A minibinder helix on an acyl-ACP thioesterase

The target was an acyl-ACP thioesterase from Bacteroidales: MVLNDELVLPSQHVEEYYNAAGGCNAQNLLPLPVLAQHIIDISTIHANRIGVGYDRLIANGMAWVLSRLSIEMCGGWPGVNEVYALRTWVESYNRHFSERNIEITGRGGRLLGFARAIWMPIRVADRKGGSLDGIDELRHVVCSRPCPIDKAPKLTAVSREGDVDVSGYTFRYTDCDNNRHVNTTRYIELLLNQHTLDFYDHNLLERFDIAFHHESYFGQVAEVVTRNEGDGVYNAEIIGPEGVTTRARMRFGKWDFHPDGI

The starting design was an 80-residue minibinder: LKKELAGHVEAMEFLIMKQRPKPKPGQEALFARADKLFAQAKDVVAQMTGKDIEADRPLFAKGMRLLAELKDVYEKLKKS

Backbone model:
């Protein structure tokens, strides 16, 4: 049977964004937490448009949670007042999770990078893993568009030997979102804040991998462990009262930012 | 077909940007061929209609051949 290329359900979705000056980081670039939030947002929009969003899962007693995010940049980061776009599609799914890809492009369609996200269903009643069995709408929108970045590595416990820093943080009001948990992007901000301003003047993030394990709540105390692995690579953990909440890996390349203004 | 080829071109662009070897003496012709092949693949995407499958099918095949040749040239450039 010949499939109709004009099927109603869009396998891909695109959103455009504007990187306003007031939202840039100290190097006049789109901040990683903002990019991550927009990736979460476009994923939500696309899932809703293809009928597998929040309302669809809640009808089965489930909700989506972001389990893993990987971002790899090759064309630099959007600068002040630059437009950029995200394109997203579902690469595959199984009973336990969905694999989603994101393409990141700048002005004129210039390629900037890619991202991969793993989304998992959880049961709302007991917060245990749910199943995508029976969410048949996904099979109609799986897309073979390639995503050339490596899938996330296994993130393991961070050694406290060698070139390691340990710091504390207490989650506060602005870290929490409408689910009354610490917002996903606040973990990213906490990880970024383990390096100095001078570090970011000379090191540009090229690859970011993060895995989310446990939720955190207002007032909880966390320990952040960051280890320099060499060659621009840093492994990190955020550890709360019930164990590891987050593991991450960041790979930086050398660059030279001169704070001359926009 | 057009969106699919565009995706393959963009994936190749990423790999080139991340893995492009530094030019060595004697490799100028291979780099020029690589640049030409990539430009031709982008041009094939621009020529595709995005809605006429019969018109787009030979363009898709041409684009995929160009990308395969580009991959081969890139592998030669990466040898050391």
């Amino acid at each position: 049977m010949v499939l109709n290329d004009e099927l109603v359900l869009p396998s891909q979705h695109v959103e455009e964004y504007y990187n306003a000056a007031g939202g840039c980081n100290a190097q006049n670039l789109l901040p990683l937490p903002v990019l991550a939030q927009h990736i979460i947002d476009i994923s939500t929009i696309h899932a809703n448009r293809i009928g597998v969003g929040y309302d669809r899962l809640i009808a089965n007693g489930m909700a989506w949670v972001l389990s893993r995010l990987s971002i790899e940049m090759c064309g630099g980061w959007p600068g002040v007042n630059e437009v950029y776009a995200l394109r997203t599609w579902v690469e595959s799914y199984n009973r336990h999770f969905s694999e989603r890809n994101i393409e990141i492009t700048g002005r004129g369609g210039r390629l900037l990078g890619f991202a991969r996200a793993i989304w998992m269903p959880i049961r709302v009643a007991d917060r245990k893993g749910g199943s995508l069995d029976g969410i048949d709408e996904l099979r109609h929108v799986v897309c073979s568009r390639p995503c050339p970045i490596d899938k996330a590595p296994k993130l393991t416990a961070v050694s406290r030997e060698g070139d390691v820093d340990v710091s504390g943080y207490t989650f506060r009001y602005t870290d929490c979102d409408n689910n009354r948990h610490v917002n996903t992007t606040r973990y990213i901000e906490l990880l970024l804040n383990q390096h100095t301003l001078d570090f970011y003047d000379h090191n540009l993030l090229e690859r970011f991998d993060i895995a989310f394990h446990h939720e955190s709540y207002f007032g909880q105390v966390a320990e952040v462990v960051t280890r320099n692995e060499g060659d621009g690579v840093y492994n990190a953990e955020i550890i709360g009262p019930e164990g590891v909440t987050t593991r991450a890996r960041m790979r930086f390349g050398k660059w030279d930012f001169h704070p001359d203004g926009i | 077909l057009k969106k699919e080829l565009a995706g393959h071109v963009e994936a190749m662009e990423f790999l080139i940007m991340k893995q492009r070897p530094k030019p060595k003496p004697g490799q100028e012709a291979l780099f020029a061929r690589a640049d030409k092949l990539f430009a031709q693949a982008k041009d094939v995407v621009a020529q595709m209609t995005g809605k006429d499958i019969e018109a787009d099918r030979p363009l898709f095949a041409k684009g995929m051949r160009l990308l395969a040749e580009l991959k081969d040239v890139y592998e030669k450039l990466k040898k050391s």

The site combined strands and loops. The target's strands supplied nonpolar Leu111 and Phe114 and acidic Glu72, Glu103 and Glu206, while its loops supplied Cys74, Arg145, Pro146, Pro148 and Ile149. The binder lay across this surface with its first helix. All structures and binding effects described here were computed, not measured in a laboratory. Each candidate was made from the best design so far, the incumbent, and compared with it.

With the edit H8Y, the complex was predicted to form about as readily, and the starting design stayed. Binder His8 had rested on target Pro146. Tyrosine also reached target Phe114 and hydrogen-bonded to Glu103, Arg145 and the Pro146 backbone, but the binder sat differently, and the added contacts brought no clear advantage.

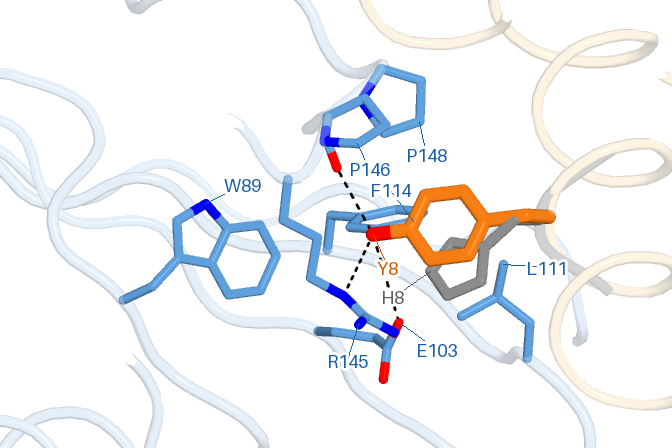
H8Y near target Glu103, Phe114, Arg145 and Pro146, with the old binder laid onto the new pose, the old side chain gray, the new one orange and target residues blue. Here and below, any dashes link polar atoms that lie close in one sampled model; the description keeps to bonds found in a majority of the models.

K18R likely made a tighter binder, and this candidate became the incumbent. Like lysine, arginine at this helix position formed salt bridges with target Glu72 and Glu206, touched Cys74 and lay near the positive Arg251. Such similar contacts did not explain the gain, though the broader guanidinium group may have paired better with the carboxylates.

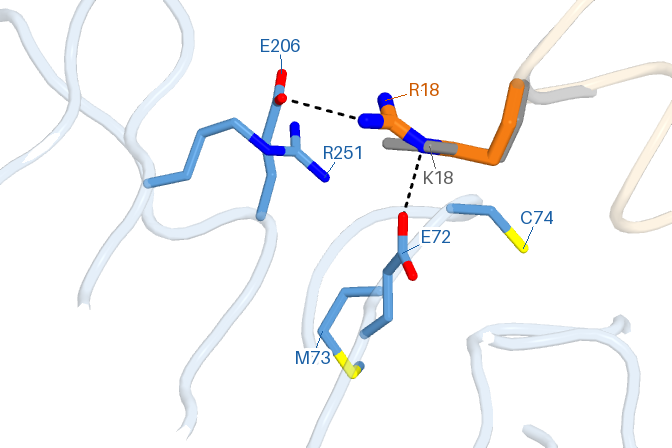
K18R beside target Glu72, Cys74, Glu206 and Arg251.

Relative to the incumbent, E10Y was predicted to favor complex formation strongly, and it was kept. Binder Glu10 had paired with target Arg145 but sat close to the like charge of Glu103. Tyrosine lay against target Glu103, Thr105 and Leu111 and hydrogen-bonded to the Gly109 backbone. Relief of repulsion and new packing probably outweighed the lost salt bridge.

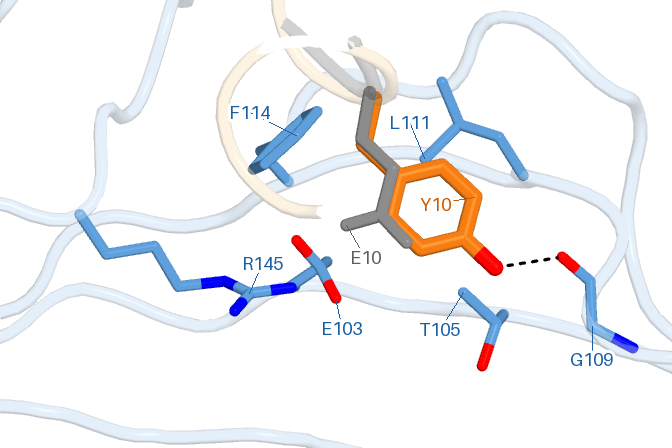
E10Y among target Glu103, Thr105, Gly109, Leu111 and Arg145.

When K3D and K22R were introduced together, the model showed tighter binding, and both were carried forward. Near the start of the helix, binder Asp3 retained a backbone hydrogen bond to target Arg145, adding salt bridges to Arg87 and Arg145 and a hydrogen bond to target Gln12. In the binder's loop, where Lys22 had found no steady partner, Arg22 paired with target Glu206, while binder Arg18 withdrew from target Glu206, Cys74 and Arg251. Both edits matched opposite charges, but neither could be credited alone.

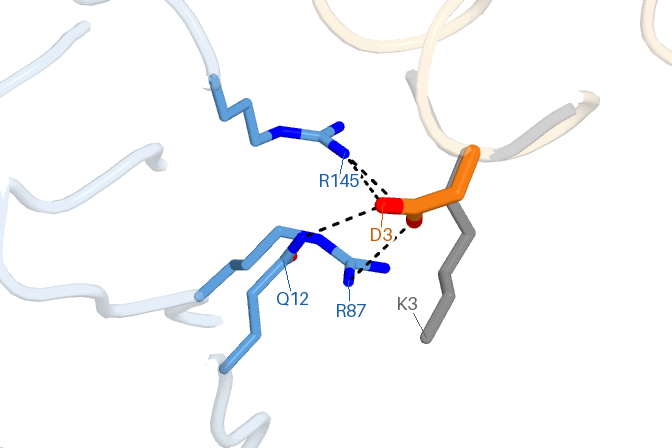
K3D with target Gln12, Arg87 and Arg145.

Introducing H8R and M12F into the helix decreased the predicted affinity, and the pair was dropped. Binder Arg8 rested on target Pro146 as histidine had, and binder Phe12, like methionine, made no lasting contact. Farther away, binder Arg22 lost target Glu206, and binder Arg18 again approached target Arg251. The local contacts did not show which edit was responsible.

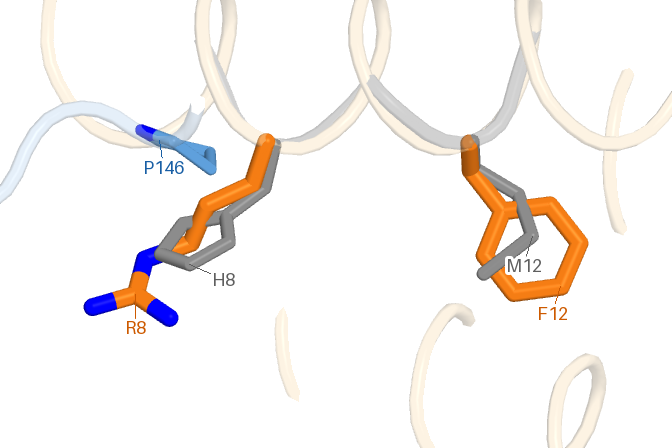
H8R and M12F, with target Pro146.

Versus the incumbent, a candidate carrying D3P and A11L was predicted to bind far worse and was set aside. It could not be placed reliably on the target, so only the old contacts offered clues. Proline removed the carboxylate that had engaged target Arg87 and Arg145, and leucine may have been too bulky where binder Ala11 met target Pro146 and Pro148. Either edit, or both, could have caused the loss.

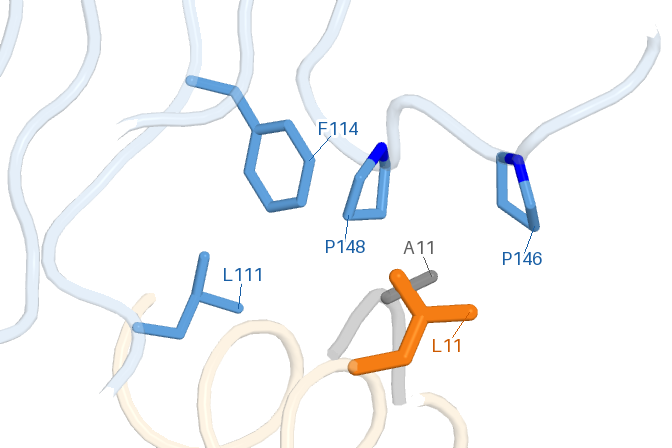
A11L with target Leu111, Phe114, Pro146 and Pro148.

With Y10S, the complex was expected to form less readily, so tyrosine stayed. Serine hydrogen-bonded to target Glu103 but gave up the ring's packing and the bond to Gly109, which plausibly explained part of the cost. Binder Arg22 also lost its salt bridge, while binder Arg18 returned toward target Cys74 and Arg251.

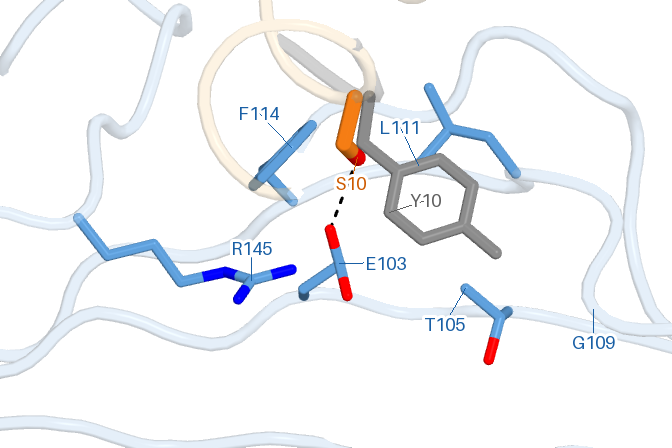
Y10S among target Glu103, Thr105, Gly109 and Leu111.

Y10S combined with R22K likely made a looser binder than the incumbent, and neither edit was kept. Serine again held only target Glu103. Binder Lys22 had no steady partner, and binder Arg18 resumed its earlier position by target Glu206, Cys74 and Arg251. Since Y10S alone had also fared worse, the worth of binder Arg22 remained unsettled.

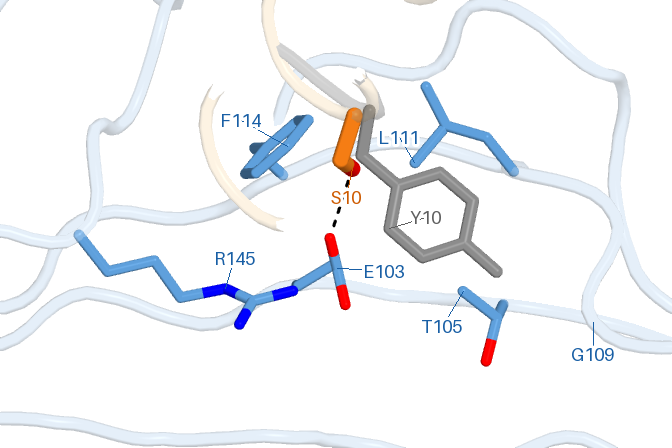
Y10S in the double edit, near target Glu103, Thr105, Gly109 and Leu111.

Relative to the incumbent, F14V seemed in the calculation to disfavor complex formation greatly, and it was rejected. From the middle of the helix, binder Phe14 had contacted target Glu72, Cys74, Phe114, Pro148 and Ile149, spanning strands and loops. The valine candidate had no dependable bound arrangement. Its short, branched side chain, also less suited to a helix, probably could not fill the space left by the ring.

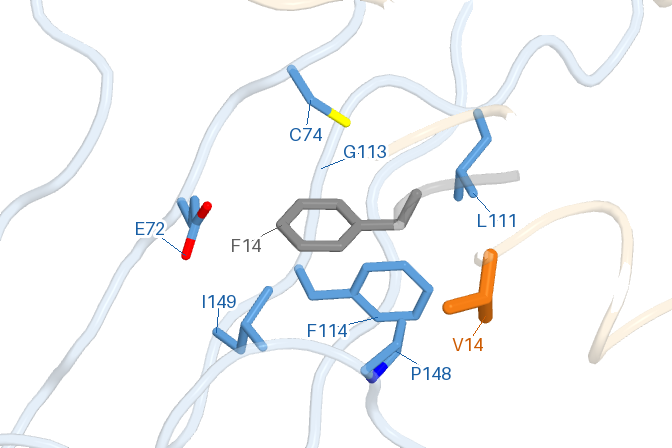
F14V amid target Glu72, Cys74, Phe114, Pro148 and Ile149.

When H8M was introduced, predicted binding held about steady, and the incumbent remained. Methionine only grazed target Pro146, against which histidine had packed, suggesting that this contact contributed little.

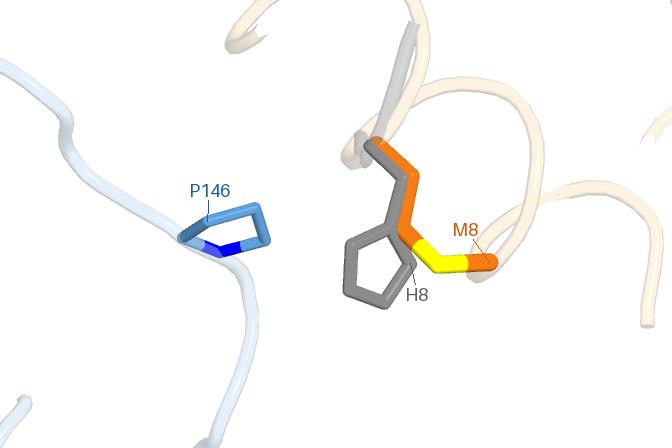
H8M next to target Pro146.

Introducing R18W sharply decreased the computed affinity, so arginine was retained. Tryptophan lay on target Cys74 and Gly75 but could not replace the salt bridge to Glu72. Binder Met17 also lost target Cys74, and binder Asp3 lost its hydrogen bond to target Gln12 and its salt bridge to Arg145. Exchanging charge for bulk apparently disturbed contacts along the helix.

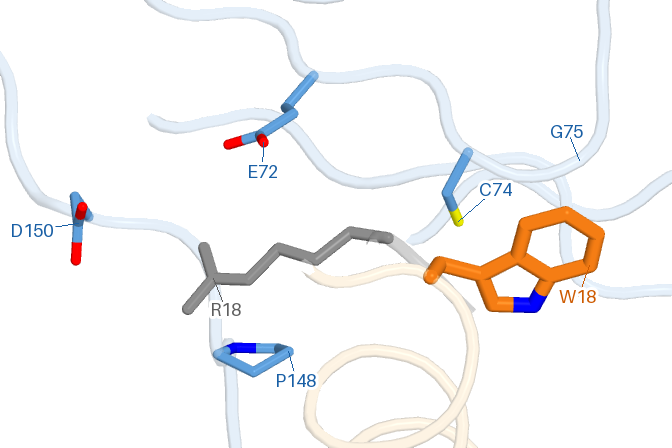
R18W near target Glu72, Cys74 and Gly75.

Versus the incumbent, L15S bound worse in the model and was discarded. Binder Leu15 had leaned on target Pro148, which serine scarcely reached, and binder Asp3 lost its salt bridges and its bond to target Gln12. Leucine's nonpolar contact with the proline ring may have helped keep the helix seated.

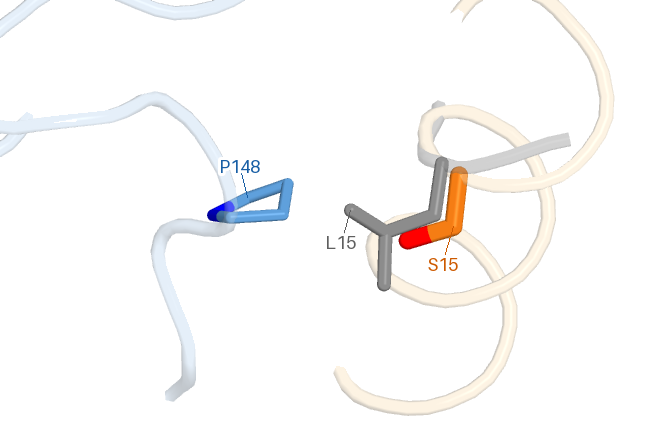
L15S beside target Pro148.

With H8Y, now made in the current incumbent, the complex was again predicted to form about as readily, and histidine stayed. This time tyrosine simply rested on target Pro146, as histidine did, without the hydrogen bonds seen earlier.

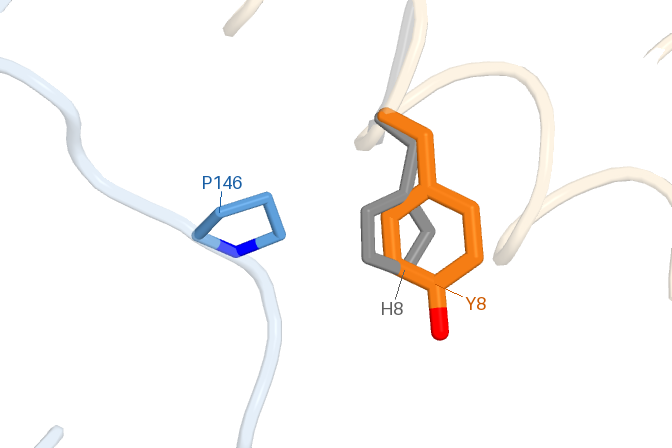
H8Y beside target Pro146.

P21M likely made a tighter binder, and the candidate became the incumbent. At the end of the helix, binder Pro21 had made no steady contact, whereas methionine reached target Cys74 and Glu206. The long, flexible side chain probably extended the packed surface, and replacing proline may also have helped the helix.

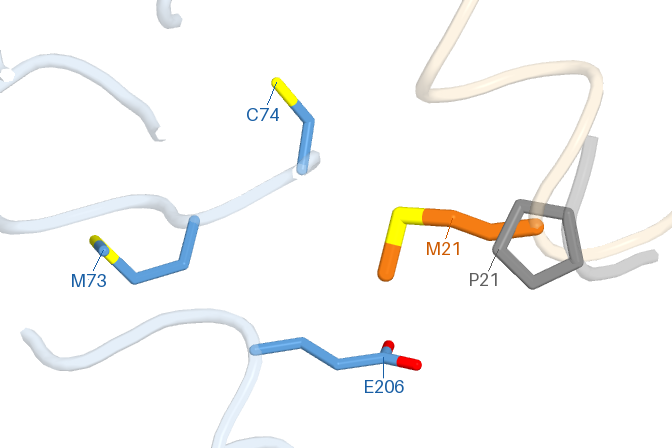
P21M with target Met73, Cys74 and Glu206.

Relative to this incumbent, Y10S seemed to leave predicted complex formation about unaffected, and it was not adopted. Serine again traded tyrosine's contacts for a hydrogen bond to target Glu103. Binder Met17 gained contact with target Leu111, while binder Asp3 lost its backbone bond to target Arg145. The edit had been costly before binder Met21 was present, so packing by the two methionines may have made the ring less necessary.

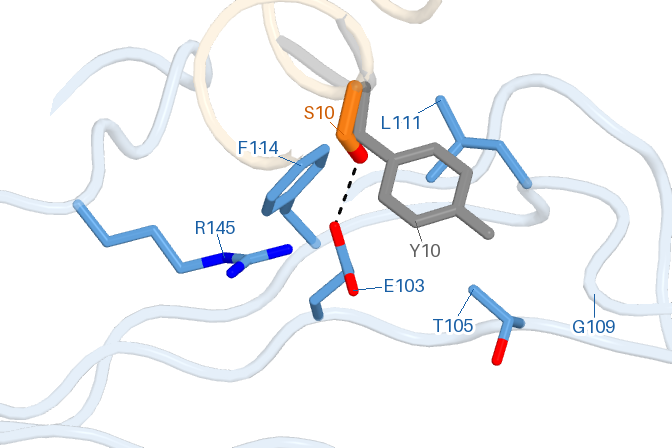
Y10S with target Glu103, Thr105, Gly109 and Leu111.

When G7D was introduced, the prediction was much looser binding, and glycine stayed. Binder Gly7 had only brushed target Arg145 and Pro146. Aspartate pressed against both and formed a salt bridge with Arg145, but binder Asp3 lost target Gln12, Arg87 and its backbone bond to Arg145. New links from binder Arg18 to target Asp150 and from binder Arg22 to the target Phe252 backbone did not compensate. The added side chain probably displaced the helix where it passed close to the target's loop.

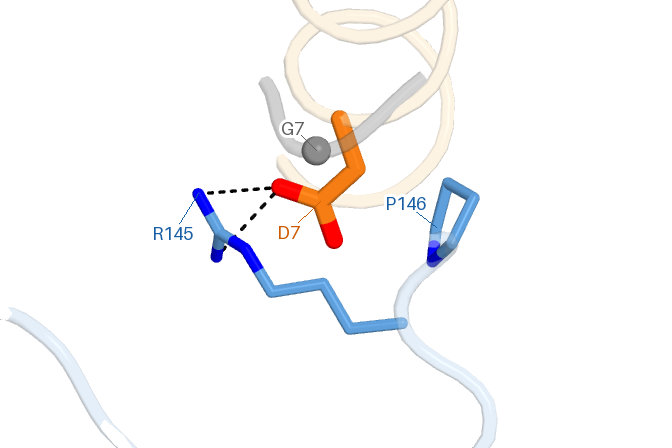
G7D against target Arg145 and Pro146.

The best design carried K3D, E10Y, K18R, P21M and K22R, had a confidently modelled interface, and was predicted to bind far better than the start: LKDELAGHVYAMEFLIMRQRMRPKPGQEALFARADKLFAQAKDVVAQMTGKDIEADRPLFAKGMRLLAELKDVYEKLKKS

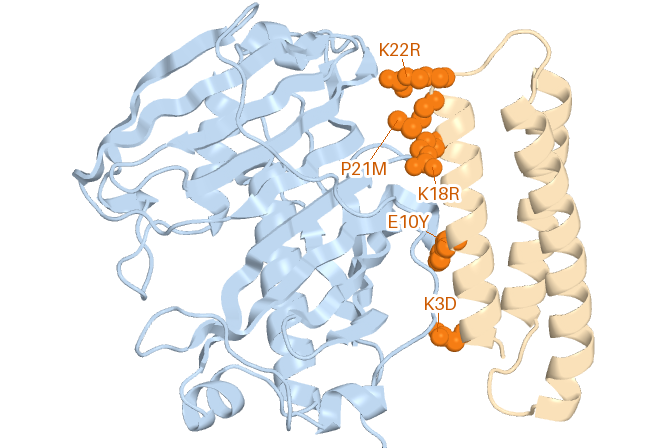
The final complex, with the target pale blue, the binder pale orange and the side chains that differ from the start as orange spheres.

Against this target, the predictions favored a helix with a nonpolar center and complementary charges toward its ends. At the center, binder position 14 called for a large ring by target Phe114 and Ile149, supported by binder Leu15 on target Pro148. Tyrosine suited position 10 much better than an acid beside target Glu103, although serine did about as well once methionine at binder position 21 reached target Cys74. Arginine was favored at position 18, facing target Glu72. Binder Asp3 and Arg22, favored as a pair, faced target Arg87 and Arg145 at one end and Glu206 at the other.

Binder position 8 accepted histidine, tyrosine or methionine with little predicted difference. The predictions argued against shrinking binder Phe14 or Leu15, replacing binder Arg18 with a bulky aromatic residue, or putting aspartate at position 7, where glycine probably allowed a close approach. They also disfavored D3P with A11L and H8R with M12F, each tested only in combination.